An asparagine stood out at the binding site of the target, a PepSY domain-containing protein from Hyphomicrobiales. It sat on a helix, where it met both polar and aromatic side chains of a 92-residue minibinder. The rest of the site combined nonpolar surface with several lysines and faced the binder's third and fourth helices. All structures and binding effects described here are model predictions, and experiments might show otherwise.

Target sequence: MMALILALPIGGGVSEVQAQSCLSNSQASAVVRSGKARSLAQVKSQALRGGGKIVGAKLCRRGNGYVYVISVKVNNMVKNVTVNAS

Starting binder sequence: NEEEEDKKLLAELTRLFNAATKILGREAAKEFVKDFEKFVEKVEKKGSKKFRSDIEFFRKQVKKLERSLNRGGSKEDILFQFEVLKLVLADI

Here is the predicted structure of the unmutated complex.
Amino acid sequence: MMALILALPIGGGVSEVQAQSCLSNSQASAVVRSGKARSLAQVKSQALRGGGKIVGAKLCRRGNGYVYVISVKVNNMVKNVTVNAS
Amino acid sequence: NEEEEDKKLLAELTRLFNAATKILGREAAKEFVKDFEKFVEKVEKKGSKKFRSDIEFFRKQVKKLERSLNRGGSKEDILFQFEVLKLVLADI
């Protein structure tokens, strides 16, 4: 007897994962050191405009340039803030 | 008095981190990971609930550094992860 598993739709707004074109740490380091992207220190204040604490970061390609995707803890929630890195 | 103990613990972590960044390389990163795990034991015994929570986020980033070291990660991998750690530490 086979059990049929129904895939239920996820309520409450489905967000697509931002997995496109994010760099490895070694790629990110090279991009910053070459001057093609700003450092994490240079973008910190923009990332924290809404308050909170930085708990993670990665550099990703976006269009013709780079962005940081920064994980920020605000009021017991972790959200991603995207900051222009070029 | 919890605030005073948390300040002492944060100062200790800051000293460990700064020492690791002065001689940036695989061996310094390995030593930092080892020293940090001993430091976590102190935090579990002495740290406030809020400070333990902050340290857990920092520890997650240290685990990424450790995995990079275990995989034979490049100097560039280590450098970027230290920059992330620096940012997280500054917010504690």
């Amino acid at each position: 007897m086979m059990a049929l598993i129904l895939a239920l739709p996820i309520g409450g707004g489905v967000s697509e994962v931002q997995a496109q074109s994010c760099l490895s740490n070694s790629q990110a380091s090279a991009v910053v050191r070459s001057g093609k992207a700003r450092s994490l220190a240079q973008v910190k204040s923009q990332a924290l405009r809404g308050g909170g604490k930085i708990v993670g970061a990665k550099l990703c390609r976006r269009g013709n340039g780079y962005v940081y995707v920064i994980s920020v803890k605000v009021n017991n929630m972790v959200k991603n803030v995207t900051v222009n890195a070029s | 008095n919890e605030e005073e103990e948390d300040k002492k613990l944060l100062a200790e972590l800051t000293r460990l981190f700064n020492a690791a960044t002065k001689i940036l390389g695989r061996e310094a990163a390995k030593e930092f990971v080892k020293d940090f795990e001993k430091f976590v034991e102190k935090v579990e015994k002495k740290g406030s609930k809020k400070f333990r929570s902050d340290i857990e986020f920092f520890r997650k980033q240290v685990k990424k550094l450790e995995r990079s070291l275990n995989r034979g990660g490049s100097k560039e991998d280590i450098l970027f992860q230290f920059e992330v750690l620096k940012l997280v530490l500054a917010d504690i």

## Candidate 1: F57->I

The mutation F57->I, in helix 3 of the starting binder, was predicted to be damaging. The phenylalanine had rested against target strand residues V55, K73 and V78. Isoleucine kept the hydrophobic character, but its branched shape may have fitted less well; the complex was too uncertain to tell.

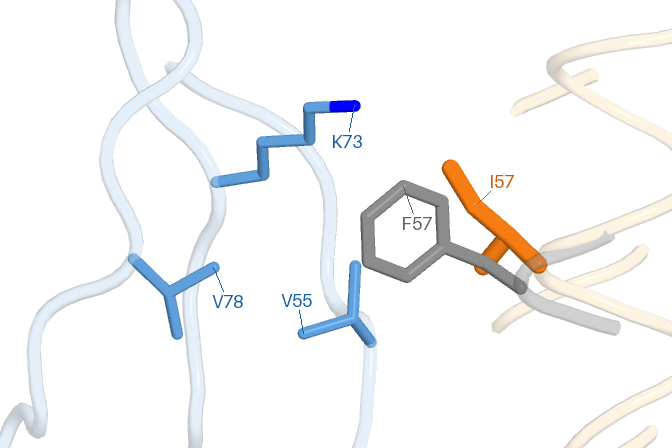
F57->I beside target V55, K73 and V78, with the old side chain in gray, the new one in orange and target residues in blue. Here and below, any dashes link polar atoms that lie close in one sampled model; the discussion ignores those that don't recur across predictions.

## Candidate 2: F80->V

Predicted binding was far weaker with F80->V in binder helix 4. The ring had lain against target N25, A28 and L40. No reliable arrangement emerged for valine, which was probably too short to span that surface.

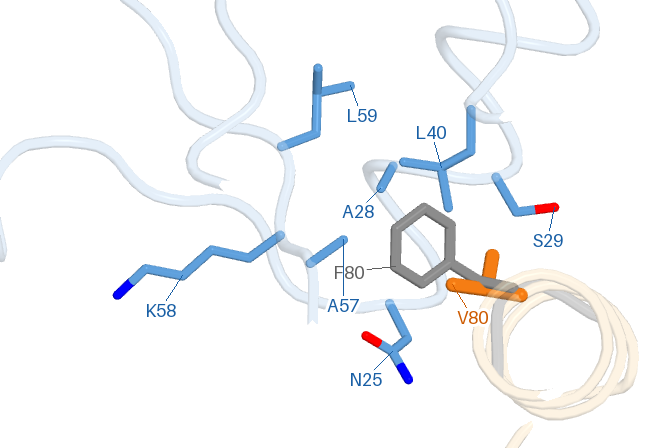
F80->V, laid onto the earlier design's pose, with target residues including N25, A28 and L40.

## Candidate 3: F80->S

F80->S was predicted to be severely damaging, and the binder could not be placed with confidence. A small hydroxyl side chain would presumably leave target A28 and L40 without the cover the ring had given them.

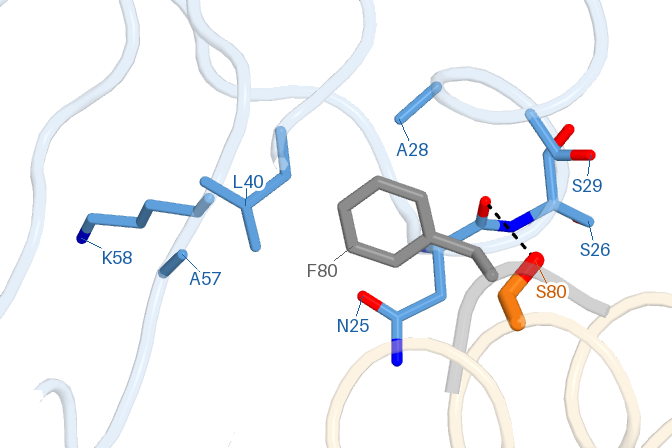
F80->S among target residues including N25, A28, S29 and L40.

## Candidate 4: F80->E

With F80->E, predicted binding was again much weaker. Glutamate's contacts remained unresolved, but replacing the ring with a charge near target A28 and L40 would probably cost both packing and hydration.

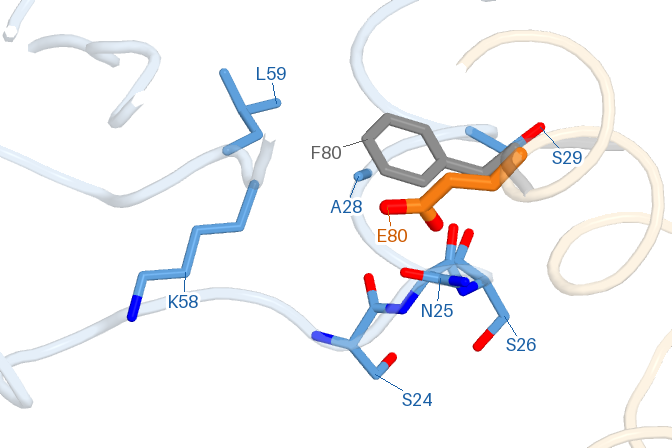
F80->E, superimposed on the earlier design's pose, near target residues including N25, A28 and S29.

## Candidate 5: A90->S

A90->S, in binder helix 4, was predicted to be advantageous. Alanine had only grazed target K44, whereas serine formed a hydrogen bond with it. The hydroxyl apparently gave the lysine a partner while adding little bulk. This candidate became the current lead.

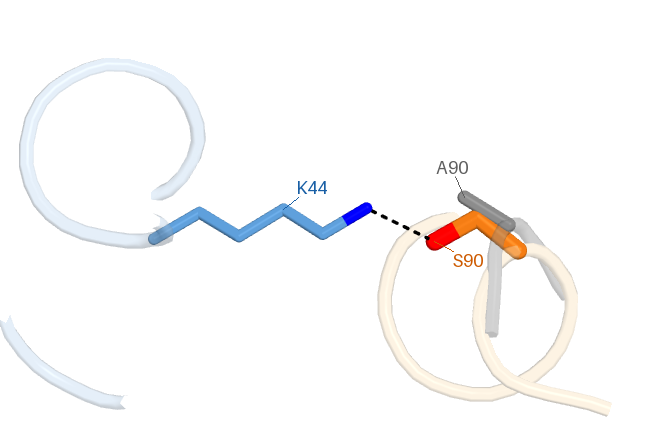
A90->S beside target K44.

## Candidate 6: F80->L

Introducing F80->L into the current lead made predicted binding far weaker. Here the ring had touched target Y68 as well as N25, A28 and L40. Leucine gave no dependable model of the complex, suggesting that hydrophobicity without a broad, flat face was insufficient.

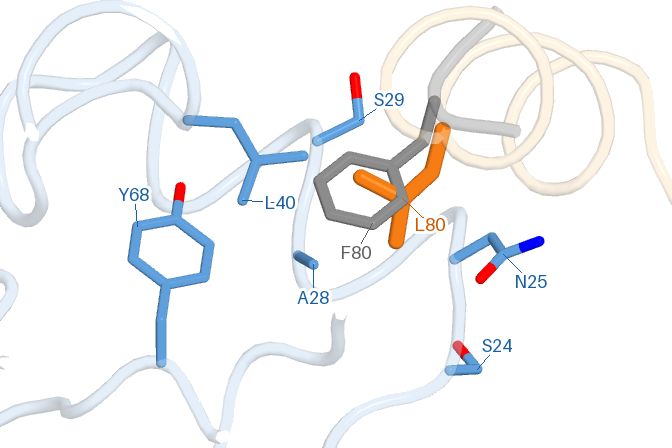
F80->L with target residues including N25, A28, L40 and Y68.

## Candidate 7: E83->I

The helix 4 mutation E83->I was predicted to be highly damaging. The binder's glutamate had made only marginal contact with target L40, and the variant's placement was uncertain. The contacts did not explain so large a loss.

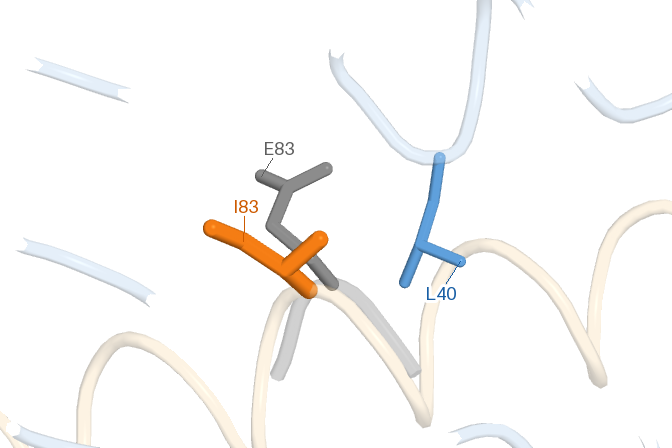
E83->I beside target L40.

## Candidate 8: F80->S

F80->S, now tested in the binder carrying S90, left predicted binding much weaker, with no trustworthy bound structure. The added hydrogen bond to target K44 evidently could not make up for the ring's packing against target N25, A28, L40 and Y68.

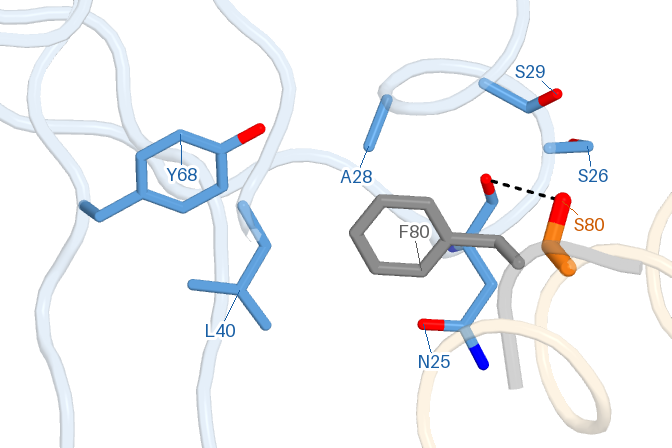
F80->S near target residues including N25, A28, L40 and Y68.

## Candidate 9: F57->K

Predicted binding became far weaker after F57->K. The ring had contacted target V55, K73 and V78, and the lysine's position could not be established. Its positive charge may have been repelled by target K73, compounding the loss of packing.

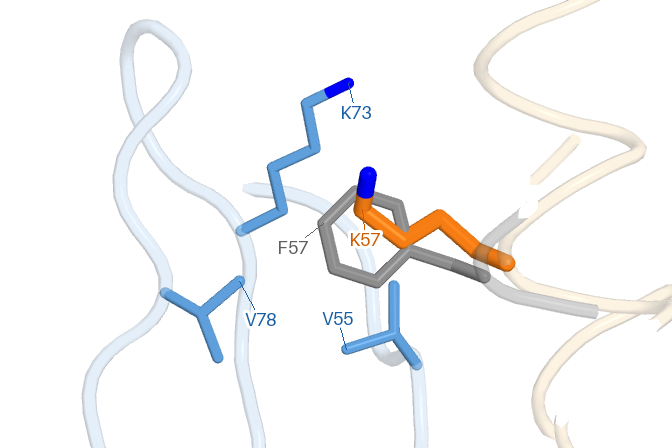
F57->K with target V55, K73 and V78.

## Candidate 10: V88->F

V88->F, in binder helix 4, was predicted to be very damaging. Valine had fitted against target strand residues I54 and V55. The variant had no convincing binding mode, perhaps because the larger ring could not fit between helix and strand.

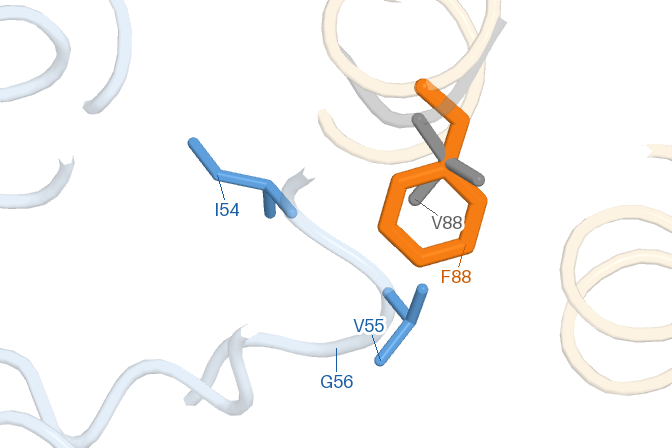
V88->F beside target I54, V55 and G56.

## Candidate 11: L87->W

The neighboring mutation L87->W also gave much weaker predicted binding. Leucine had nestled among target L40, K44 and I54, where a helix met a strand. Tryptophan plausibly overfilled this space, although its contacts could not be assigned.

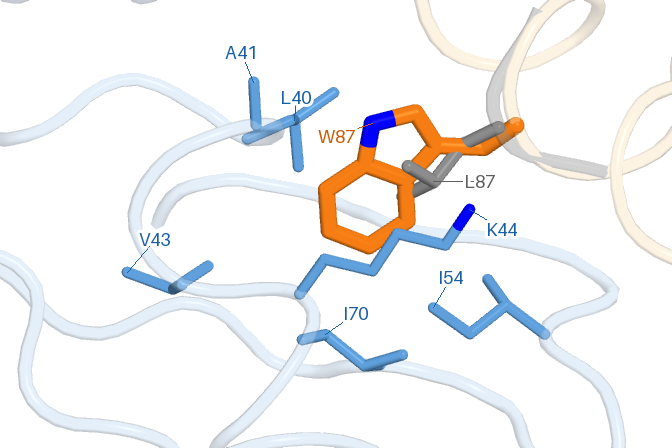
L87->W among target residues including L40, K44 and I54.

## Candidate 12: I92->T

At the binder's C-terminus, I92->T was predicted to be damaging. Isoleucine had brushed target K53, while threonine kept no consistent contact with the target. Losing so light a touch offered only a partial explanation.

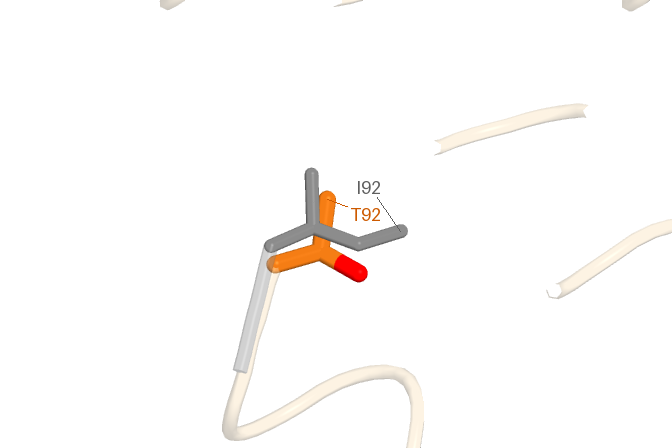
I92->T, with no target residue close enough to be drawn.

## Candidate 13: S68->L

Predicted binding was far stronger with S68->L in binder helix 3. Serine had made no persistent target contact, and leucine only just reached target N25, while binder E76 lost its packing against target S29. These changes did not account for the gain. Leucine favors helices and may have steadied the binder's own fold. The current lead now carried L68 and S90.

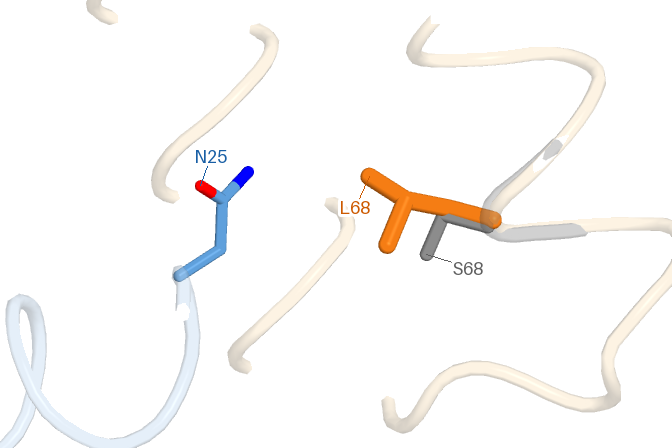
S68->L beside target N25.

## Candidate 14: F80->S

In this background, F80->S was once more predicted to be severely damaging. The ring had covered target N25, A28, S29 and L40, and without it the complex was poorly defined. Whatever binder L68 contributed, it did not seem to replace that packing.

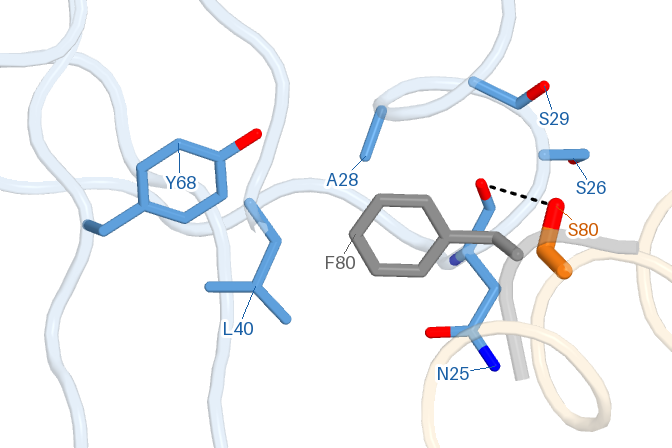
F80->S with target residues including N25, A28, S29 and L40.

## Candidate 15: D91->T

D91->T, at the end of binder helix 4, was predicted to be highly advantageous. Aspartate had formed a salt bridge with target K44, leaned on target K53 and hydrogen-bonded to the backbone of target I54. Threonine gave up the salt bridge, kept the other interactions and added packing against I54. Elsewhere, binder D54 gained packing against target K53, as did binder V88 against target I54.

With both a hydroxyl and a methyl group, threonine probably suited a strand offering polar backbone beside nonpolar surface. The mutation joined L68 and S90 in the current lead.

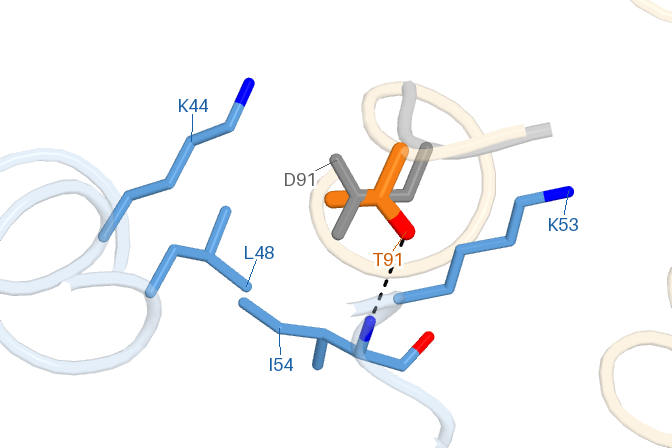
D91->T with target K44, L48, K53 and I54.

## Candidate 16: T91->I

T91->I made predicted binding far weaker. Isoleucine still lay against target K53 and I54 and also reached L48, but the hydrogen bond to the I54 backbone disappeared. Since both side chains branch alike, the comparison suggested that the hydroxyl was worth more than extra nonpolar contact.

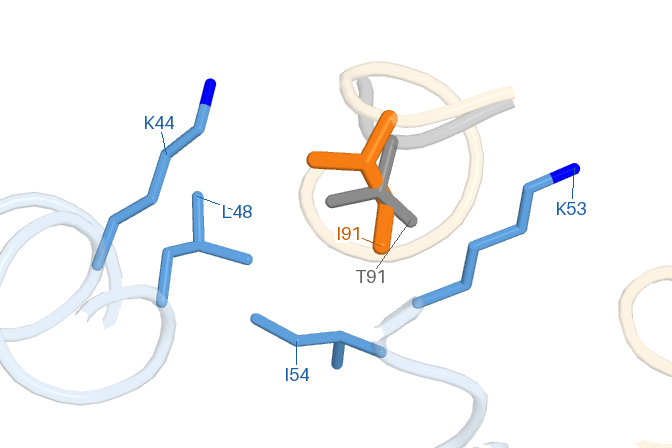
T91->I with target K44, L48, K53 and I54.

## Candidate 17: F57->D

F57->D was predicted to be tolerated, leaving binding about unchanged. Aspartate kept contact with target V55, lost target V78 and exchanged packing on target K73 for a salt bridge, while binder D54 lost its own bridge to that lysine. Charge pairing may have compensated for the missing ring, as isoleucine and lysine could not. The current lead retained F57.

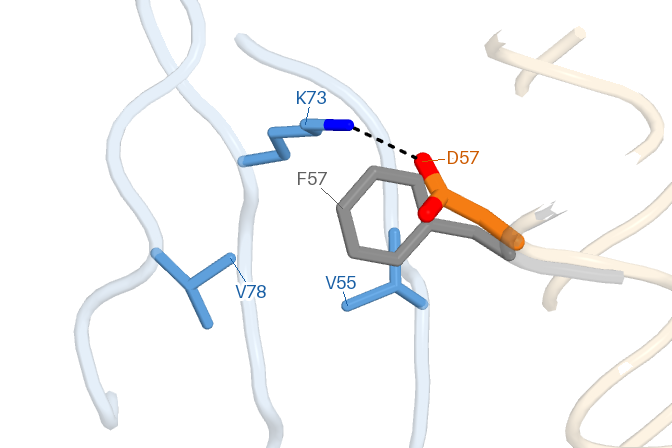
F57->D beside target V55, K73 and V78.

## The final design and the target's preferences

The best design overall was candidate 15, which combined S68->L, A90->S and D91->T. Its predicted binding was far stronger than that of the start, and its interface was modelled with confidence.

Final binder sequence: NEEEEDKKLLAELTRLFNAATKILGREAAKEFVKDFEKFVEKVEKKGSKKFRSDIEFFRKQVKKLERLLNRGGSKEDILFQFEVLKLVLSTI

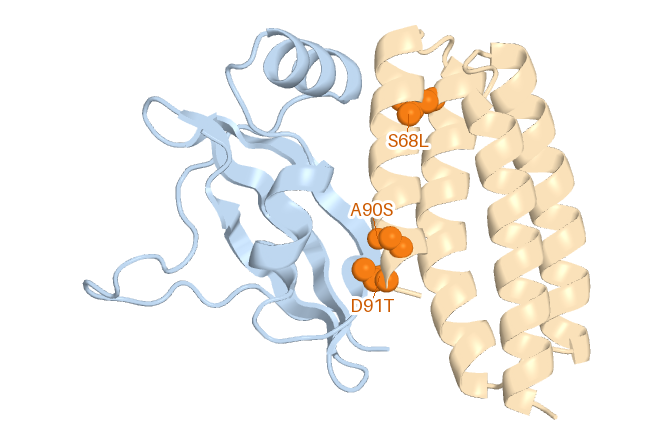
The whole final complex, with the target in pale blue, the binder in pale orange and side chains that differ from the start as orange spheres.

The predictions favored an interface carried mainly by binder helix 4: phenylalanine at 80 against target N25, A28, S29 and L40, and moderately sized aliphatic side chains at 87 and 88 around target I54. They preferred small hydroxyl residues at the helix end, with serine at 90 bonding to target K44 and threonine at 91 to the target I54 backbone. In binder helix 3, they favored leucine over serine at 68 and accepted either phenylalanine or aspartate at 57, opposite target K73. Binder S53, D54, Q61, D77 and Q81 supplied further polar contacts but were never varied.

The binder changes to avoid, according to the predictions, were smaller or charged replacements for F80, bulky aromatics at 87 or 88, lysine or isoleucine at 57, and loss of the hydrogen-bonding group at 91. Isoleucine at 83 and threonine at 92 were also disfavored, even though the original residues made little contact with the target.